# Side-chain substitutions in a minibinder against a MarR family regulator

The starting design was a 63-residue minibinder with two helices, set against a DNA-binding MarR family transcriptional regulator from Rhodobacterales. All structures and outcomes described here were computed, and none was measured.

Target sequence: MALTPSDMICFALYSAAHAMQQAYRPLLDTLDITYPQYLVLSVLWTAKTPMTVSGIGGAIHLDSSTITPLLKRLEVGGLVVRNRDMQDERKVHVSLTDAGQEMEARTAHISACIFEKTGLTTAALERLHTEVSELGERLRASSELESRPGKRRIASQKATT

Starting design: SARRKALARELLPWAREQYEQRVRLVLEAADDMGEDEVKRALAKIQSNYDAPRDFFEAIINSD

Folding the sequences together gives this model.
Amino acid sequence: MALTPSDMICFALYSAAHAMQQAYRPLLDTLDITYPQYLVLSVLWTAKTPMTVSGIGGAIHLDSSTITPLLKRLEVGGLVVRNRDMQDERKVHVSLTDAGQEMEARTAHISACIFEKTGLTTAALERLHTEVSELGERLRASSELESRPGKRRIASQKATT
Amino acid sequence: SARRKALARELLPWAREQYEQRVRLVLEAADDMGEDEVKRALAKIQSNYDAPRDFFEAIINSD
């Protein structure tokens, strides 16, 4: 079966994501956390203040049904605490424990190690990040418009590019 | 080509591992989620696995 250009990019992205997670694996194993857990922690380390579950999900483009199980695992591991908002009990705020905050220092070298493993220049990585981020944004925007009530579907006008 | 088939054979087990890990995480968090939310999350996880599984299997089985 011959691959179309879009099949080639889908395959390349899936394969690159697998390779990236394998590159992180030996570094994260020493901390006893998984790559999705590391992404959640990275959001919290960057924010430096408590965040809602939806805020965390928005930062890494995952919905609450994906984020909630990860947060439960991090809480069991002693790295985060989940608290109901005193003003709005529907909101759950997530904050780092002392152990979770201290773990940031233990991960400080990970970005540099991964960067070295890619063998890419800073400029090449920045271009790749921009192109992949734009692709993701376009695909998410197309999906959101298709699910909105009362809105015309973009697919009927032309393919997203 | 043989190289594309070999890569697909490597990626198919990883796709299954991601699926199984995601299901396990949802089930472990079930007390924190409503019954409907668990059902919807599991359905989404299944759908997200079906597509790459079908794609990789098509490559592996191609001539």
């Amino acid at each position: 079966m011959a691959l179309t250009p879009s099949d080639m990019i889908c395959f390349a992205l899936y394969s690159a994501a697998h390779a990236m997670q394998q590159a992180y694996r030996p570094l994260l194993d020493t901390l006893d956390i998984t790559y999705p857990q590391y992404l959640v922690l990275s959001v919290l380390w960057t924010a430096k203040t408590p965040m809602t579950v939806s805020g965390i999900g928005g930062a890494i483009h995952l919905d609450s049904s994906t984020i909630t199980p990860l947060l439960k695992r991090l809480e069991v591991g002693g790295l985060v605490v989940r608290n109901r908002d005193m003003q709005d009990e529907r909101k759950v705020h997530v904050s780092l424990t002392d152990a979770g905050q201290e773990m940031e220092a233990r991960t400080a070298h990970i970005s540099a190690c991964i960067f070295e493993k890619t063998g890419l220049t800073t400029a090449a990585l920045e271009r790749l990040h921009t192109e992949v981020s734009e692709l993701g944004e376009r695909l998410r925007a197309s999906s959101e418009l298709e699910s909105r009530p009362g809105k015309r579907r973009i697919a009927s006008q032309k393919a997203t590019t | 080509s043989a190289r594309r088939k070999a890569l697909a054979r490597e990626l198919l087990p990883w796709a299954r591992e991601q699926y199984e890990q995601r299901v396990r995480l949802v089930l472990e968090a079930a007390d924190d989620m409503g019954e409907d939310e668990v059902k919807r999350a599991l359905a989404k996880i299944q759908s997200n696995y079906d597509a790459p599984r079908d794609f990789f299997e098509a490559i592996i089985n191609s001539d």

The binder's Leu7, Leu11, Trp14, Pro52, Phe55, Phe56 and Ile59 gathered around a target helix bearing Phe11, Tyr14 and His18. Further along the first helix, binder residues 25 to 33 met the target between Ser65 and Arg82, while the binder's Lys44 paired with target Asp63. Each design was made from, and compared with, the best one so far, called the template. All substitutions were in the binder.

## 1. R4H, Q18R, A29R and F55L

Together, R4H, Q18R, A29R and F55L greatly weakened predicted binding. The binder could not be placed reliably, so its new contacts were unknown. In the template, Arg4 had touched target Leu3, Gln18 had grazed target Gln21, and Phe55 had covered target Leu3, Asp7 and Phe11. Ala29 had lain against target Pro69 and Lys72, where a long, positive arginine may have been unwelcome.

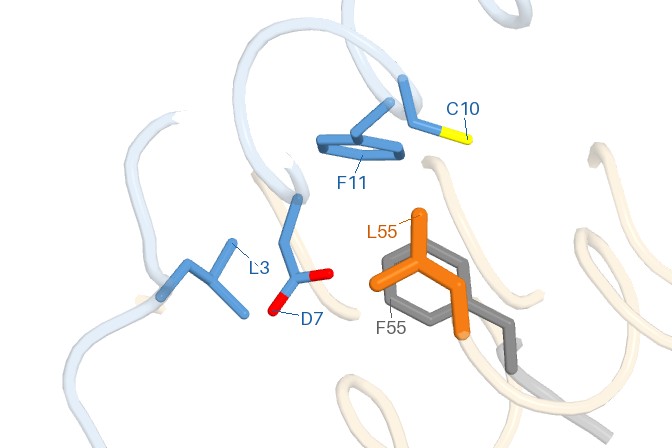
F55L beside target Leu3, Asp7, Cys10 and Phe11, with the old side chain in gray, the new in orange and target residues in blue. Here and below, any dashes link polar atoms that lie close in one sampled model; a bond that most other predictions lack is treated as absent in the text.

## 2. A29W and M33Y

Relative to the template, A29W with M33Y was predicted to bind far more weakly. No dependable complex emerged. Ala29 and the loop residue Met33 had rested on the target around Ser65, Pro69 and Lys72, and two bulky rings may have exceeded the room there.

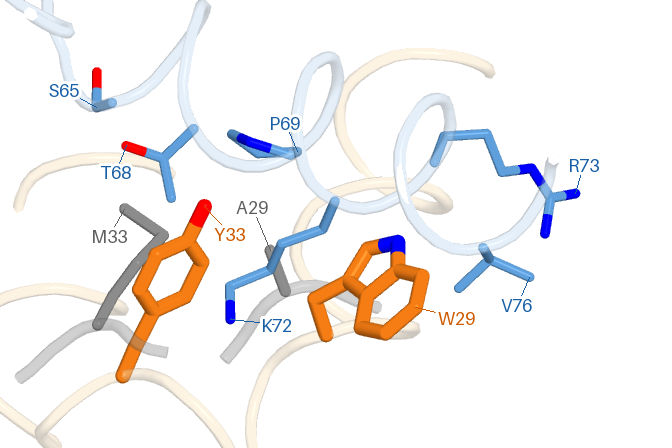
A29W and M33Y near target Ser65, Thr68, Pro69, Lys72 and Arg73.

## 3. K44L, N48A and E57L

The binder with K44L, N48A and E57L was a stronger predicted hit and became the template. In the second helix, Lys44 gave up its salt bridge to target Asp63, and leucine settled against Asp63 and Thr66 instead. Positions 48 and 57 made no lasting contact before or after. The binder's Val26 also reached target Pro69, and Met33 shifted from target Ser65 to Thr68. The salt bridge was evidently dispensable, although no single substitution could be credited.

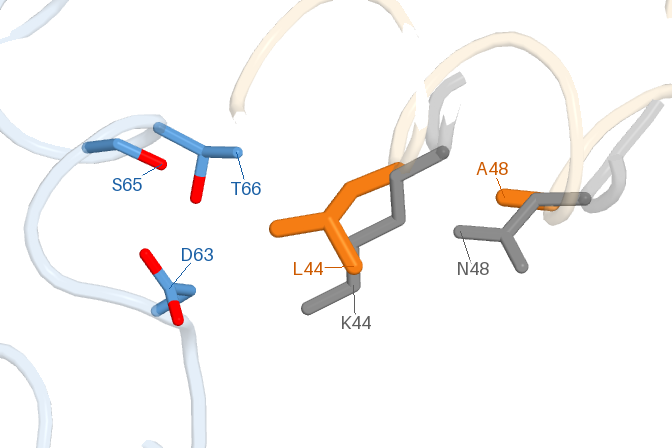
K44L and N48A with target Asp63, Ser65 and Thr66.

## 4. P52A and F56L

With P52A and F56L on the binder, predicted binding stayed about level, and the template was kept. Ala52 still touched target Tyr14, and Leu56 met target Phe11 and Tyr14 as phenylalanine had, suggesting that an aliphatic side chain could serve against these rings. Elsewhere, new contacts with target Leu3 came alongside lost polar links to target Thr68 and Asp63.

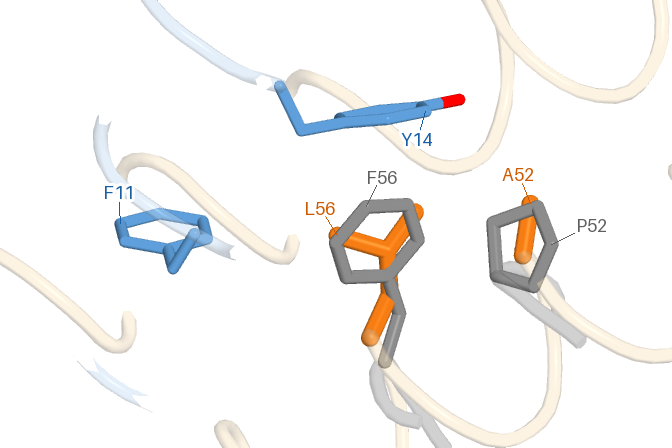
P52A and F56L against target Phe11 and Tyr14.

## 5. E35P and P52A

It seemed that E35P and P52A, placed in the template, were unfavorable to predicted binding. Ala52 again kept target Tyr14, and position 35 stayed clear of the target, so the contacts offered little explanation. Proline may have disturbed the start of the second helix, but it was not tested alone.

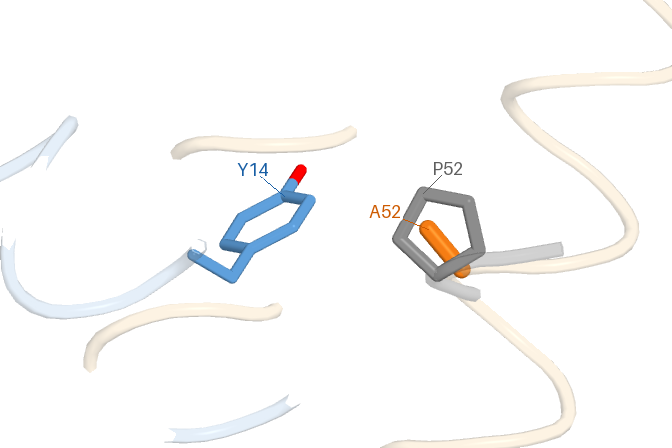
P52A next to target Tyr14.

## 6. W14Q, D32Q and F56M

W14Q, D32Q and F56M sharply reduced predicted binding, leaving the binder's placement uncertain. Trp14 had spanned target Tyr14, His18 and Gln21, Asp32 had paired with target Lys72 and Arg82, and Phe56 had met target Phe11 and Tyr14. Losing both a broad ring and a complementary charge plausibly loosened two regions at once.

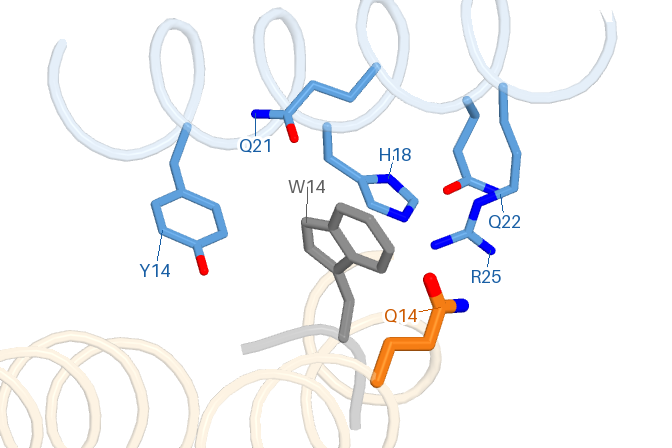
W14Q, laid onto the earlier design's pose, near target Tyr14, His18 and Gln21.

## 7. L25Q and E28V

Against the template, L25Q with E28V was much weaker in prediction and gave no trustworthy pose. Leu25 had lain along target Arg73, while Glu28 formed a salt bridge with it and a backbone hydrogen bond to target Lys72. Arginine offers both a hydrocarbon stem and a charged tip, and this design probably served neither well.

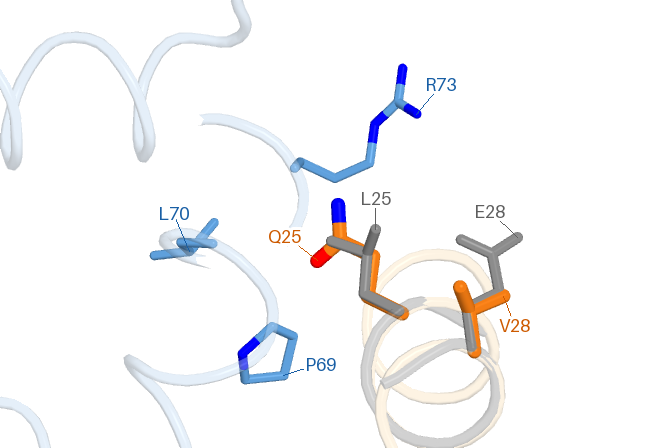
L25Q and E28V with target Pro69, Leu70 and Arg73.

## 8. P13G, R24E, L44E and P52A

The binder carrying P13G, R24E, L44E and P52A was a comparable predicted hit and was not carried forward. Glu44 replaced leucine's contacts with a like charge near target Asp63, while Glu24 newly brushed the oppositely charged target Arg73. Gly13 remained off the interface, and Ala52 kept target Tyr14. Either the effects offset one another or position 44 was fairly tolerant.

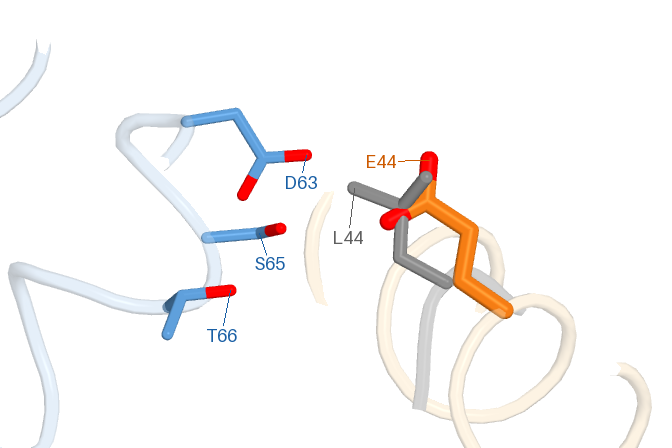
L44E near target Asp63, Ser65 and Thr66.

## 9. A41G, A43S, P52A and F56L

With A41G, A43S, P52A and F56L, predicted binding rose, and this design became the template. Ala52 and Leu56 preserved the contacts with target Tyr14 and Phe11. Gly41 only grazed target Ser65, which alanine had rested against, and position 43 stayed out of contact. The binder's Glu37 moved its hydrogen bond from target Thr68 to Ser64. Since P52A and F56L had been neutral as a pair, A41G and A43S apparently made the difference, perhaps by letting the second helix reseat.

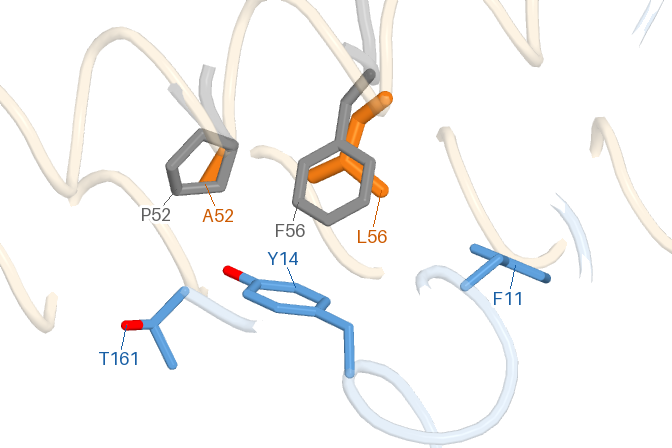
P52A and F56L beside target Phe11 and Tyr14.

## 10. R4K, A15Q and A52L

R4K, A15Q and A52L appeared highly unfavorable to predicted binding, and the complex could not be modelled with confidence. Arg4 had by then been lying against target Met8 and Phe11. Ala15 and Ala52 both bordered target Tyr14, so enlarging them may have crowded that ring.

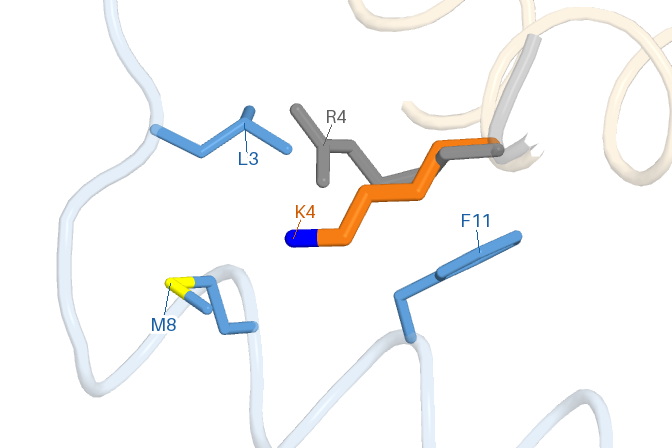
R4K with target Leu3, Met8 and Phe11.

## 11. L25F and V26Q

L25F and V26Q weakened predicted binding substantially. Phe25 kept target Arg73 and added Leu70, while Gln26, like valine, only skimmed target Ser65 and Pro69. However, the binder's Met33 lost Ser65 and Pro69, and Arg40 lost its salt bridge to target Asp63. The larger side chains may have levered this region away.

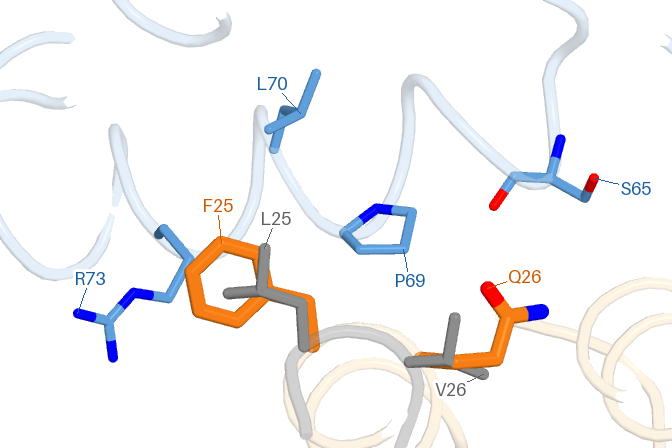
L25F and V26Q near target Ser65, Pro69, Leu70 and Arg73.

## 12. Q21Y, D32S, F55W and D63V

Compared with the template, the design with Q21Y, D32S, F55W and D63V was predicted to be far weaker. Tyr21 gained a hydrogen bond to target Thr34, and Trp55 kept target Cys10 and Phe11 while exchanging Asp7 for Tyr14. Ser32, however, forfeited the salt bridges to target Lys72 and Arg82, and Val63 lost a backbone hydrogen bond to target Met1. The binder's Leu25 also left target Arg73. The new aromatic contacts apparently could not compensate.

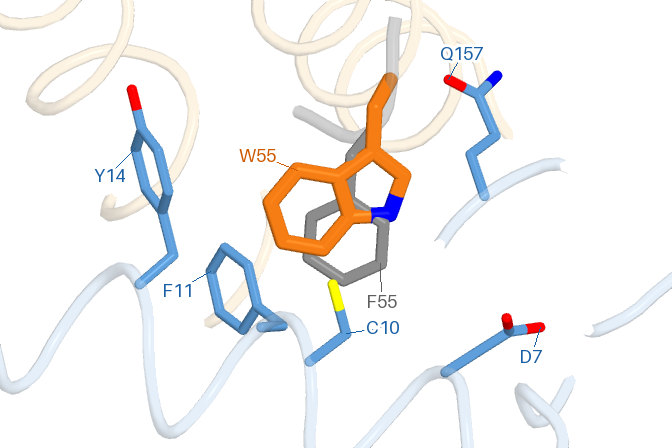
F55W among target Asp7, Cys10, Phe11 and Tyr14.

## 13. M33Q and R40K

The binder with M33Q and R40K was a much weaker predicted hit. Met33 had spread across target Ser65, Thr68 and Pro69, whereas the polar glutamine retained only Thr68. Lys40 scarcely reached target Asp63, with which arginine had formed a salt bridge. Preserving approximate size or charge thus seemed insufficient here.

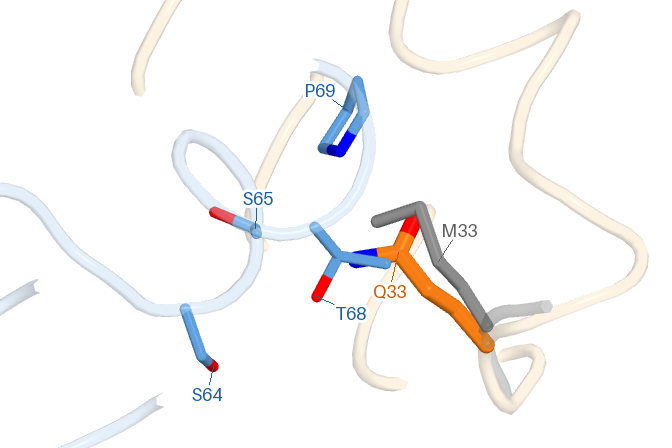
M33Q beside target Ser64, Ser65, Thr68 and Pro69.

## 14. P13G and Q21E

With P13G and Q21E on the binder, predicted binding went up, and both entered the template. Neither position in the first helix held a persistent target contact before or after, so the contacts did not explain the gain. An effect on helix shape or overall charge was possible.

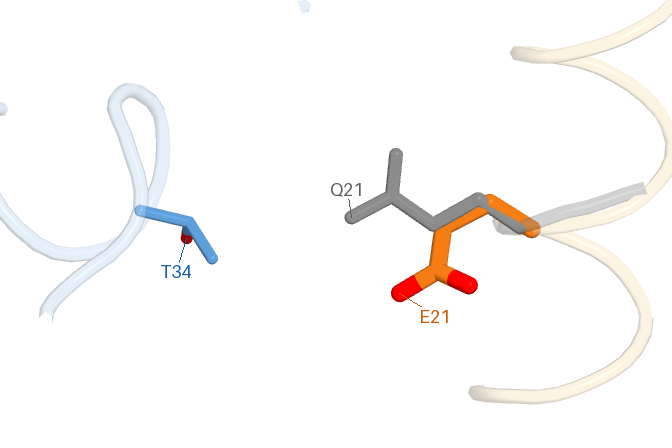
Q21E shown with target Thr34.

## 15. R22A, E37Q, F55Y and I59T

Placed in the template, R22A, E37Q, F55Y and I59T seemed very unfavorable to predicted binding, and no reliable arrangement was found. Arg22 had been marginal to target Thr66, and Glu37 had hydrogen-bonded to target Ser64. Phe55 and Ile59 had jointly covered target Leu3, Cys10 and Phe11, a nonpolar patch that probably suited their hydroxyl-bearing replacements poorly.

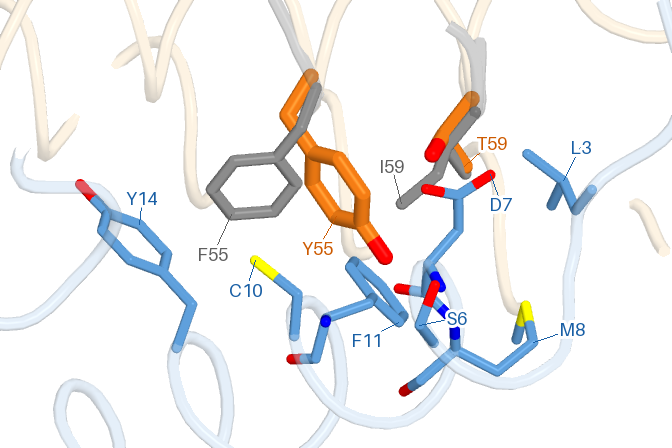
F55Y and I59T, laid onto the earlier design's pose, near target Leu3, Asp7, Cys10 and Phe11.

## 16. E28K and A51L

E28K and A51L cut predicted binding severely, with the binder's position unresolved. Ala51 had made no regular contact, whereas Glu28 had paired with target Arg73. Charge reversal beside that arginine was the likelier cause, consistent with design 7, though neither design changed position 28 alone.

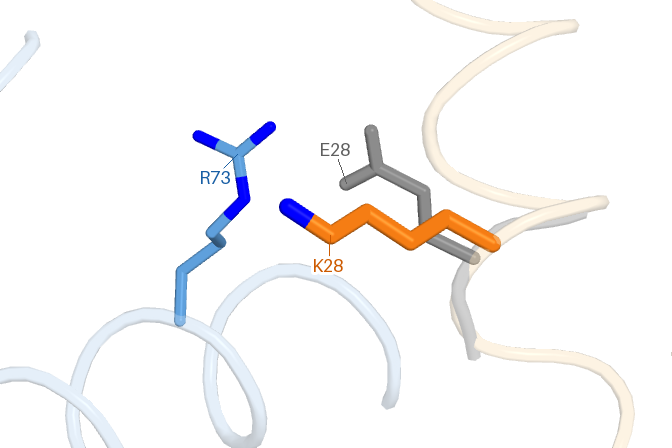
E28K, laid onto the earlier design's pose, beside target Arg73.

## 17. M33L and F55Y

Relative to the template, M33L with F55Y was predicted to be weaker. Leu33 kept target Ser65 and Thr68 but lost Pro69. Tyr55 retained target Cys10 and Phe11 and added a hydrogen bond to the backbone of target Asp7, yet the nearby binder residue Ile59 lost target Leu3. The added bond apparently did not repay the lost nonpolar contact.

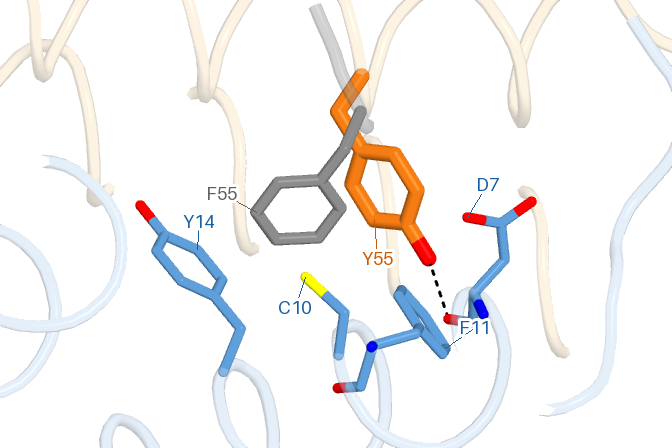
F55Y with target Asp7, Cys10, Phe11 and Tyr14.

## The resulting design and the preferences of the target

Design 14 was the best overall, with a confidently modelled interface and far stronger predicted binding than the start. It carried P13G, Q21E, A41G, A43S, K44L, N48A, P52A, F56L and E57L.

Final design: SARRKALARELLGWAREQYEERVRLVLEAADDMGEDEVKRGLSLIQSAYDAARDFLLAIINSD

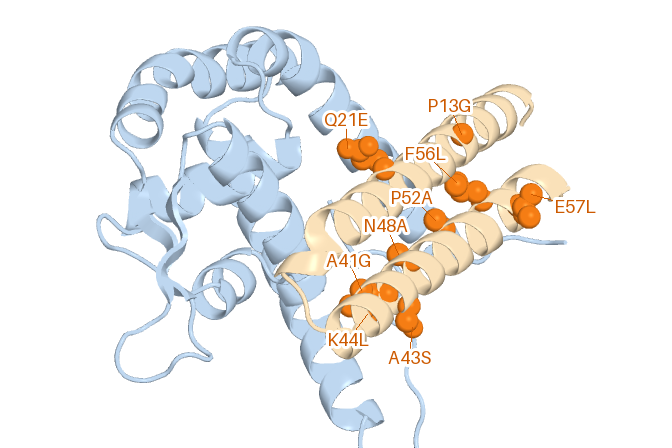
The whole final complex, with the target in pale blue, the binder in pale orange and side chains that differ from the start as orange spheres.

The predictions favored a hydrophobic cluster around target Phe11, Tyr14 and His18, supplied by the binder's Leu7, Leu11, Trp14, Phe55 and Ile59, with leucine or phenylalanine at 56 and a small residue at 52. Opposite target Arg73 and Arg82, they favored acidic side chains at binder positions 28 and 32, supported by Leu25. Along the target from Asp63 to Pro69, they favored the binder's small Ala29, flexible Met33, hydrogen-bonding Glu37 and salt-bridging Arg40, with Gly41 and Leu44 nearby.

Because substitutions always came in groups, the cautions apply to combinations. The predictions disfavored designs that added bulk at binder positions 25, 29 or 52, removed the negative charge at 28 or 32, replaced Met33, or put polar side chains at 14, 55 or 59.